# A nanobody against a Bacteroidota tRNA_anti-like protein

The nanobody covered a stretch of β-strands on the tRNA_anti-like protein from Bacteroidota. Aromatic side chains lined this surface, with lysine-bearing loops beside it and an acidic helical patch at one edge. All structures and effects described here were computationally predicted, not measured.

Target sequence: MKYILSLVLLCSFSFSRAQQSVKLEDIASHVGDSVTVTGKVYGMKYFESAKAAPTLINIGAAYPNQLLTVVIYGEDRKRLELDPEKTFADADLSVTGKVELFKGKPQIVVTNKSQLSVLPAKKD

Starting nanobody: QVQLQESGGGLVQPGGSLRLSCTASESLDNFNTMGWYRQISGKERELVARIIISRGSTDYSDSVKGRFTITRDNTKNTVYLQMNSLKRGDTAVYYCNAESIDGWNYKDIWGQGTQVTVSS

Predicted complex (target, then binder):
Amino acid sequence: MKYILSLVLLCSFSFSRAQQSVKLEDIASHVGDSVTVTGKVYGMKYFESAKAAPTLINIGAAYPNQLLTVVIYGEDRKRLELDPEKTFADADLSVTGKVELFKGKPQIVVTNKSQLSVLPAKKD
Amino acid sequence: QVQLQESGGGLVQPGGSLRLSCTASESLDNFNTMGWYRQISGKERELVARIIISRGSTDYSDSVKGRFTITRDNTKNTVYLQMNSLKRGDTAVYYCNAESIDGWNYKDIWGQGTQVTVSS
Repeated sequence: MKYILSLVLLCSFSFSRAQQSVKLEDIASHVGDSVTVTGKVYGMKYFESAKAAPTLINIGAAYPNQLLTVVIYGEDRKRLELDPEKTFADADLSVTGKVELFKGKPQIVVTNKSQLSVLPAKKD
Repeated sequence: QVQLQESGGGLVQPGGSLRLSCTASESLDNFNTMGWYRQISGKERELVARIIISRGSTDYSDSVKGRFTITRDNTKNTVYLQMNSLKRGDTAVYYCNAESIDGWNYKDIWGQGTQVTVSS
């Protein structure tokens, strides 16, 4: 009984730990949460001339049908020395961060390299 | 249609202070940046202060650093420019700007401007 109760507590923690990783198709139900989510990059655009100079990376489908947008502002792109067009093009991307809404669409703003991982070639 | 309404301009003596307000017709969280620009007579419009809304990070022109402060109140959909230690060279039309990038849909929104005159 002790191990079953400890397993239930660990399963609660483990299931809570599993709830930290969310399916891309469920991302909209996690607004306000910090999550890890994986998805394929379908497109990106660098708005270099815009004042915040954001890079938008569309996950799960191409614009306008993307399931998630990853946002990297120009100040972070420069500070972190990122080259998203080279590094993330056509990649499977793991993203960690707080799910926000921007005009009703899910996004995650990235401010550190630790929030992003390019995954190995697809294995499904 | 998004609108920006500036207020708080006027005539002030050198060394004085003014607070400009810019109220948006929708939530500030719908913008990537908001900021203040000015046009000194005979010159091109120049940055004064800018804030990246989701980050909270600010950027100031060198000519106003330490004298001007940009802040916001999300509950009022308003950004402010506190202008202290005003100089005659700060005389200009001050414009509020908001920038919104929604997917590929870029919007660059400007207010009508408010006159600030620094004169004794």

Numbering is sequential along each chain. Swaps were always in the binder, and each trial was built on and compared with the reference, the best design up to that point.

## CDR3 and the target's lysine loops

Trial 1 made N97Y, at a CDR3 asparagine that rested against target K51. In the model, the swap appeared to impair binding severely and was dropped. No reliable pose emerged, perhaps because the ring needed more room than the site offered.

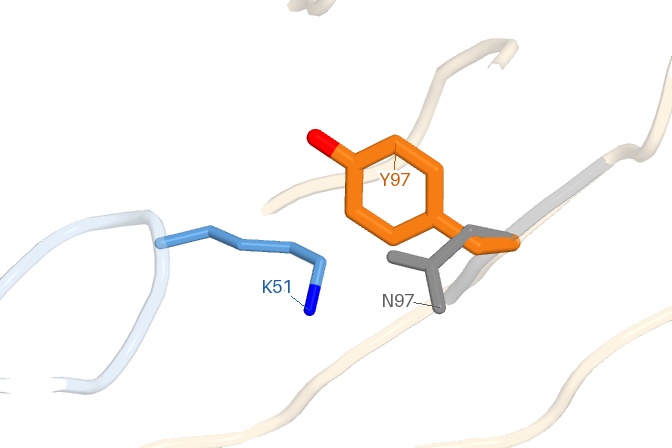
N97Y beside target K51, laid onto the earlier pose, with the old side chain gray, the new one orange and target residues blue. The close-ups each come from a single predicted structure, whose polar contacts are dashed; the description keeps to bonds found in a majority of the models.

Trial 2 combined S57N and G103L. S57 in CDR2 hydrogen-bonded to target E75, while G103 in CDR3 grazed target F47, L56 and Y63. The pair strongly disfavored predicted binding and was discarded. The complex could not be placed with confidence, and either swap might have been responsible.

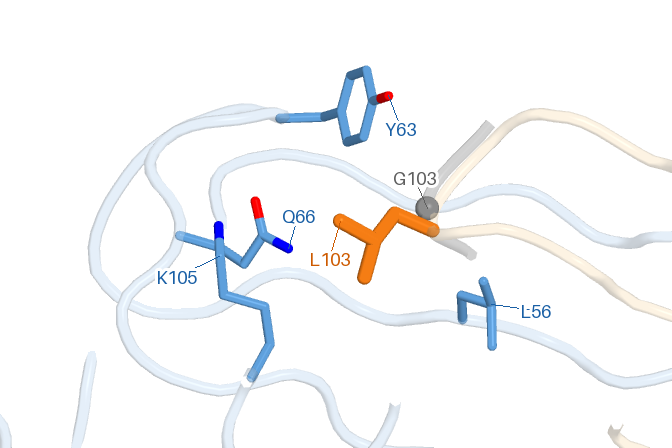
G103L with target L56, Y63, Q66 and K105.

Trial 3 introduced N97D, I101F and D108R in CDR3. N97 touched target K51, D108 formed a salt bridge with it, and I101 lay against target F47 and P54. For predicted binding the set was neutral, so the reference stayed. D97 took up a bridge to K51 as position 108 lost one, and F101 additionally reached target A50 and L56. With some CDR1 contacts also gone, gains and losses may have cancelled.

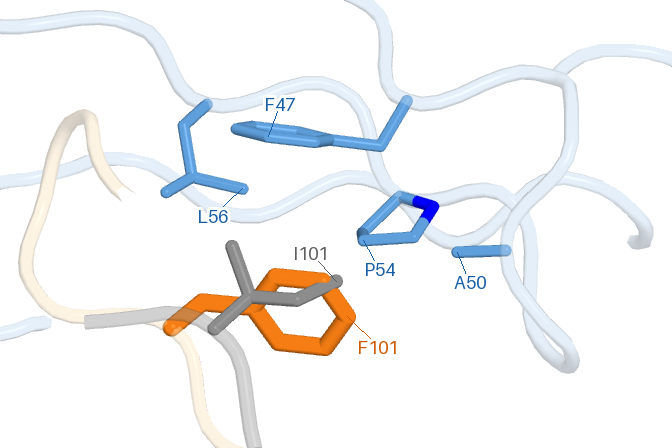
I101F with target F47, A50, P54 and L56.

Trial 4 made Y106I, at a CDR3 tyrosine that only brushed target A50 and K51. Against the reference, it likely won on predicted binding by a wide margin, and it was carried forward. I106 packed against target F47 and A50. A compact, branched side chain probably suited this hydrophobic spot well enough to outweigh the polar contacts lost elsewhere.

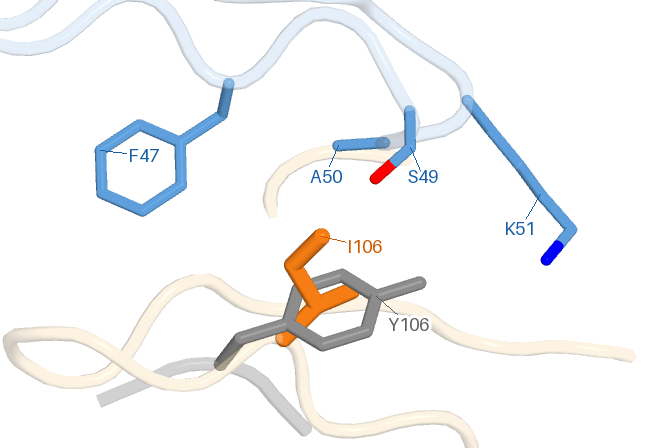
Y106I with target F47, S49, A50 and K51.

Trial 5 paired I101V with D102E. I101 contacted target F47 and P54, and D102 now hardly reached target Y63 and K103. The prediction was a gain of affinity, and both swaps were kept. V101 retained the same partners, while E102 formed a salt bridge with K103. Glutamate's extra reach was a plausible cause, though it was not tested alone.

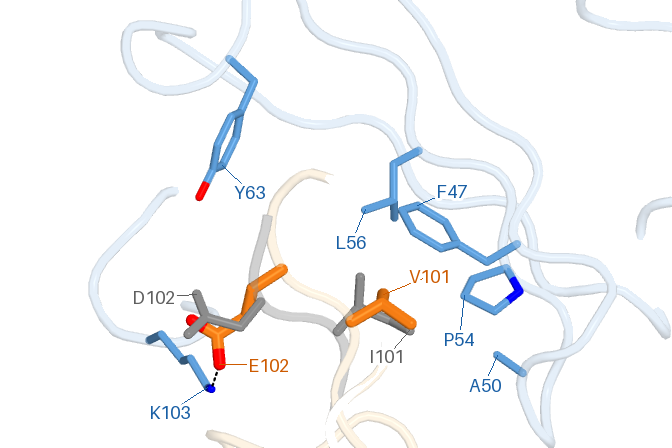
I101V and D102E with target F47, P54 and K103 among the surrounding residues.

## CDR1, CDR3 and the surface around target F102

Trial 6 made D29S and N32W in CDR1 and K107E in CDR3. D29 skimmed target L101, F102 and K103, N32 hydrogen-bonded to target Y73 and touched F102, and K107 had no lasting partner. With these swaps, the binder's modelled hold tightened, and this became the reference.

S29 stayed peripheral, but W32 spread across target F47, A50, P54 and F102. E107 formed a salt bridge with target K103, and the backbone of binder V101 gained a hydrogen bond to that residue. Both burying nonpolar surface and placing an acid near a lysine could have helped.

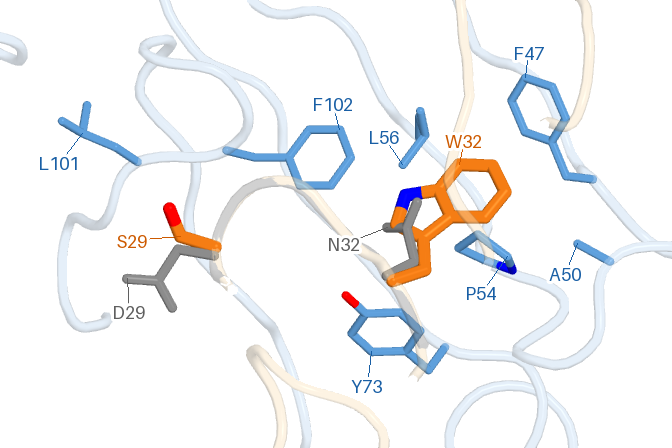
N32W and D29S with target residues including F47, A50, P54 and F102.

Trial 7 made S100V, at a CDR3 serine hydrogen-bonded to target K103. This appeared to weaken modelled binding and was dropped. V100 made no consistent contact, suggesting that a small polar side chain suited the position better.

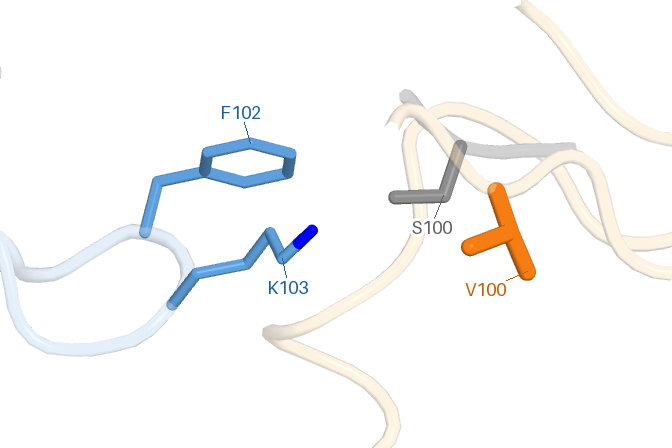
S100V with target F102 and K103.

Trial 8 made N30A, where the CDR1 asparagine leaned on target K103. The swap had a neutral influence on predicted binding and was not kept. Alanine preserved the contact, so the amide probably added little.

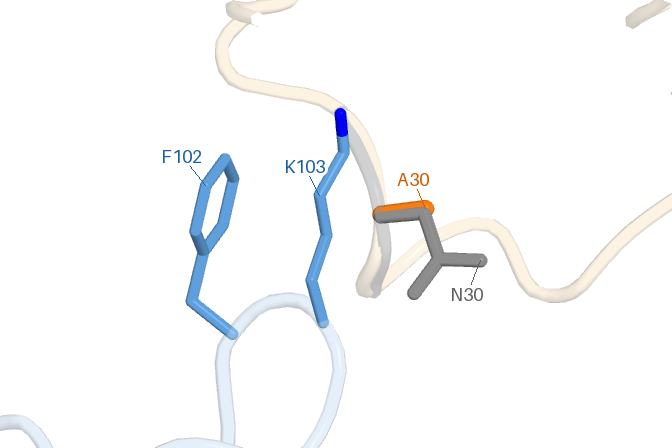
N30A with target F102 and K103.

Trial 9 combined I52H and S100A. I52 in CDR2 sat against target A52 and Y73, and S100 hydrogen-bonded to target K103. For predicted binding the pair was highly detrimental, and the reference stood. H52 contacted only Y73, A100 could not make the serine's bond, and binder S54 lost its hydrogen bond to Y73. The damage may have come from both sites.

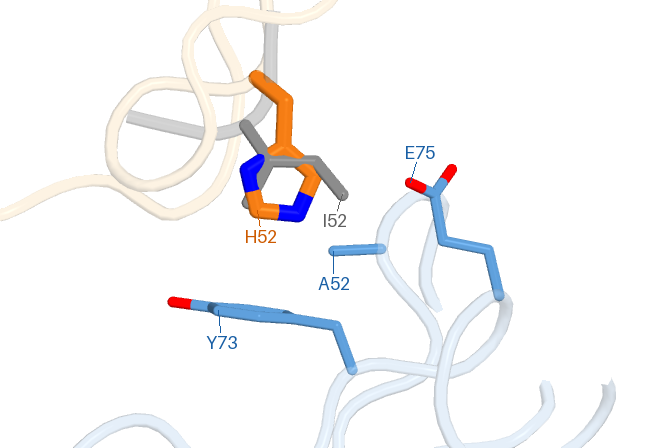
I52H with target A52, Y73 and E75.

Trial 10 made W32Y and G103I. W32 covered target F47, A50, P54 and F102, while G103 lightly touched F47 and target Y63. This variant likely lost heavily to the reference on predicted binding and was discarded. Y32 traded F47 and A50 for target L56 and Y73, and I103 found little to touch. Binder V101 left F47, while binder W104 made new backbone hydrogen bonds. A branched residue in place of glycine may have reshaped CDR3, though the loss of tryptophan could also explain the result.

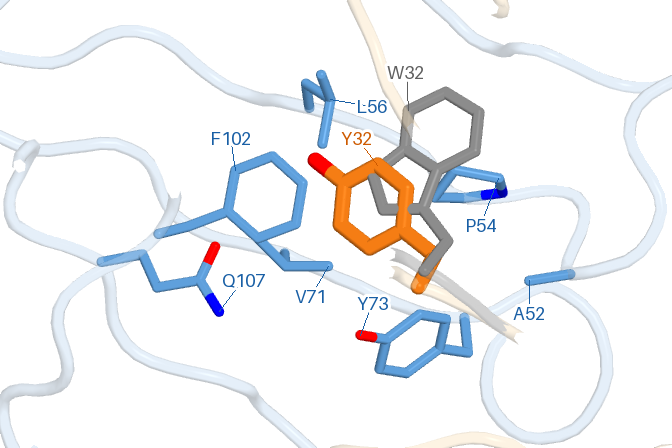
W32Y with target residues including P54, L56, Y73 and F102.

Trial 11 introduced W32D, S100V and E102R. W32 lay on the nonpolar patch around target F47, while S100 and E102 both engaged target K103. A loss of affinity was predicted, and none was kept. D32 bonded to target Y73 but left F47, and V100 touched target F102 and K103. R102 reached target L56, F102 and Q107 instead of the lysine. These contacts apparently did not make up for those surrendered.

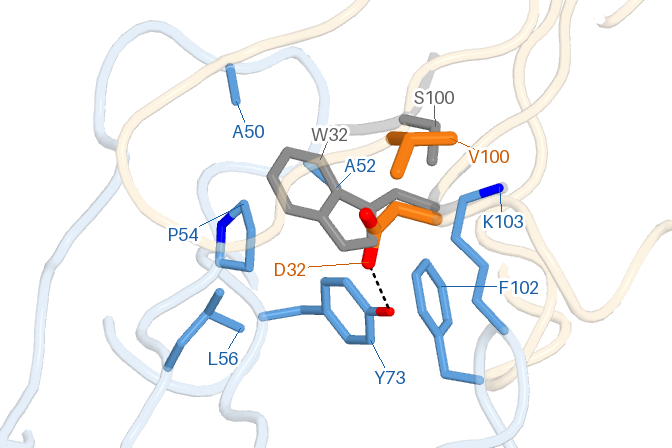
W32D and S100V with target residues including P54, Y73, F102 and K103.

## CDR2 and the neighboring loops

Trial 12 paired S54T with R55K in CDR2. S54 hydrogen-bonded to target Y73. R55 lay along Y73 and target T111, forming salt bridges with target E75 and D76 close to the like-charged target R79. With both swaps, the predicted grip held steady, and the reference was unchanged. The hydrogen bond, packing and bridges all survived, presumably because a hydroxyl and a positive charge remained.

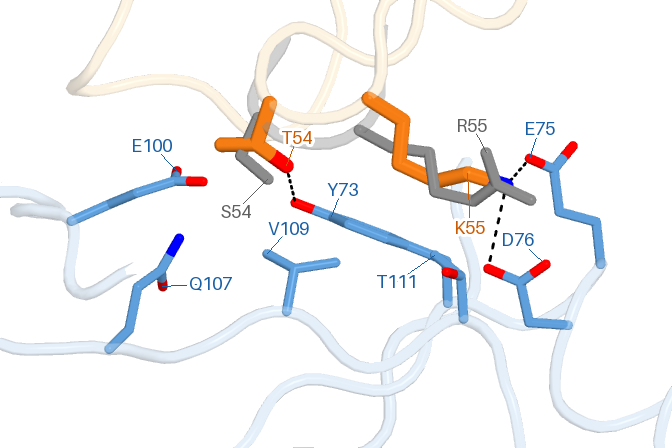
R55K and S54T with target residues including Y73, E75, D76 and T111.

Trial 13 made W32N and I52L. W32 spanned target F47, A50, P54 and F102, and I52 touched target A52 and Y73. Together they appeared to impair modelled binding and were dropped. N32 returned to Y73 and F102, and L52 exchanged A52 for target E75. As with D32, binder V101 lost its backbone bond to target K103, hinting that tryptophan helped position CDR3.

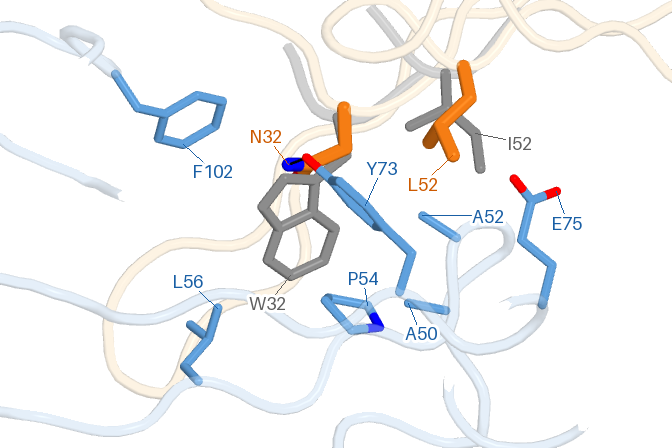
W32N and I52L with target residues including A52, Y73, E75 and F102.

Trial 14 combined S100L and I106G, at residues that respectively bonded to target K103 and packed against target F47 and A50. The pair strongly disfavored predicted binding and was not kept. No dependable pose was found, plausibly because both a polar and a hydrophobic anchor had been removed.

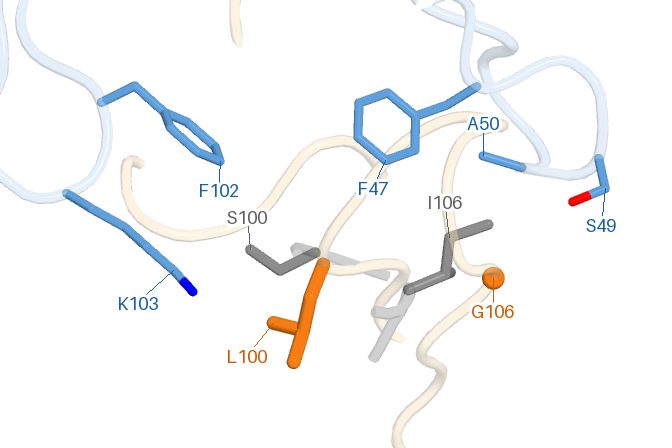
S100L and I106G, laid onto the earlier pose, with target F47, S49, A50, F102 and K103.

Trial 15 made S54M, at the serine bonded to target Y73. For predicted binding it was neutral, and serine stayed. M54 reached target E100 instead, so either the hydrogen bond mattered little or the new packing compensated.

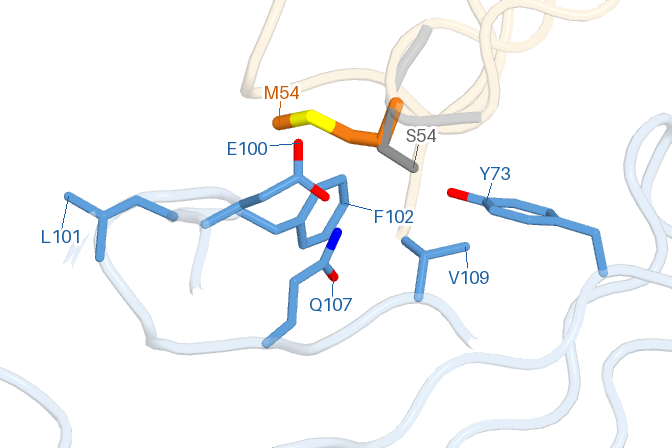
S54M with target residues including Y73 and E100.

## Charged contacts around the interface

Trial 16 made N97D alone, at an asparagine that now only grazed target K51. It likely tied with the reference on predicted binding and was not adopted. D97 formed a salt bridge with K51, perhaps redundant because binder E99 and D108 already paired with that lysine.

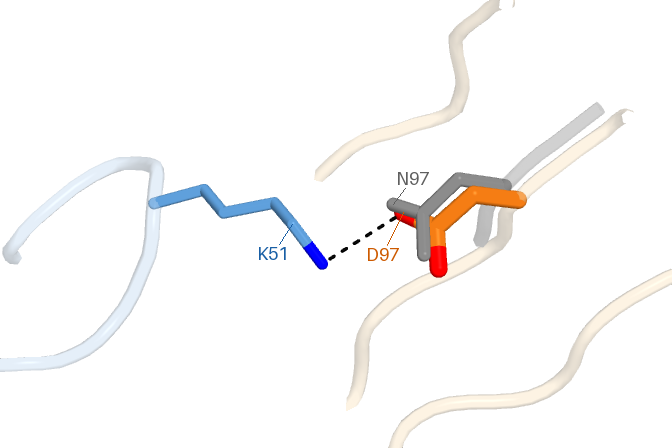
N97D with target K51.

Trial 17 paired R55M with G103R. R55 bridged to target E75 and D76, and G103 sat loosely by target F47 and Y63. The prediction was a large loss of affinity, and both were dropped. M55 had no stable partner, R103 touched target A52, and other CDR2 contacts disappeared. The binder seemed to have shifted, whether from losing the charge or replacing the glycine.

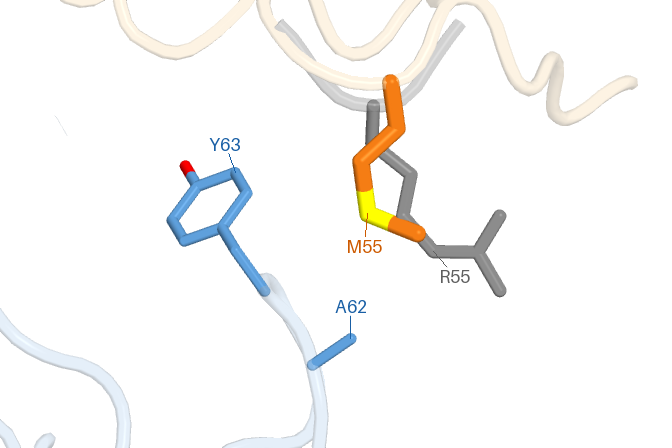
R55M with target A62 and Y63, the old binder laid onto the new pose.

Trial 18 made F31L, E107T and D108N. F31 in CDR1 brushed target F102, while E107 and D108 formed salt bridges with target K103 and K51, respectively. With these swaps, the modelled hold stayed about the same, and the reference remained. L31 was still marginal, T107 lost contact, N108 hydrogen-bonded to K51, and binder S100 lost its bond to K103. Binder E99 and E102 may have sufficed for the lysines.

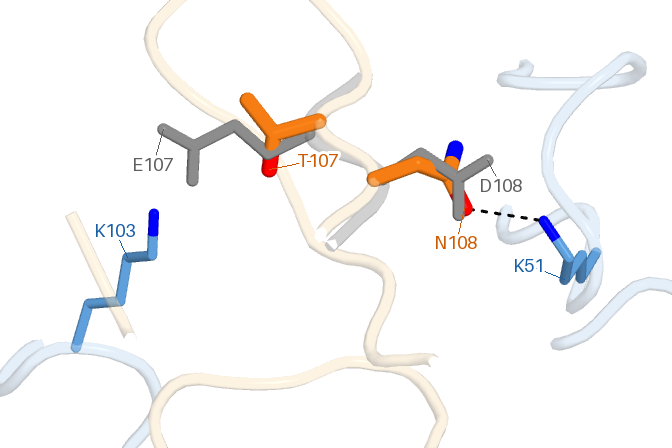
D108N and E107T with target K51 and K103.

## What the target favors

The best design came from trial 6 and carried D29S, N32W, I101V, D102E, Y106I and K107E. It was predicted to bind far better than the starting nanobody, with a confidently modelled interface.

Final nanobody: QVQLQESGGGLVQPGGSLRLSCTASESLSNFWTMGWYRQISGKERELVARIIISRGSTDYSDSVKGRFTITRDNTKNTVYLQMNSLKRGDTAVYYCNAESVEGWNIEDIWGQGTQVTVSS

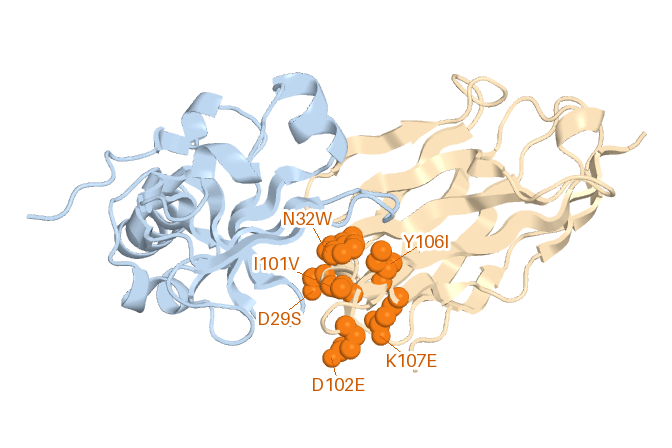
The whole final complex, with the target pale blue, the binder pale orange and side chains that differ from the start as orange spheres.

The predictions favored hydrophobic cover for target F47, A50, P54 and F102, supplied by binder W32, V101 and I106. Isoleucine at 106 was the only improvement isolated to one swap.

Around target K51 and K103, they favored binder E99 and E102 and a small polar serine at 100. An extra acid at 97 added nothing evident, and those at 107 and 108 seemed replaceable. By target Y73, E75 and D76, the favored designs kept isoleucine at binder position 52 and a positive side chain at 55, while 54 was tolerant, as was 30 in CDR1.

The predictions argued against tyrosine at binder position 97 and nonpolar residues at 100. Every variant that replaced binder G103, W32 or I52 also fared worse, though always alongside other swaps, so keeping these three is a cautious inference.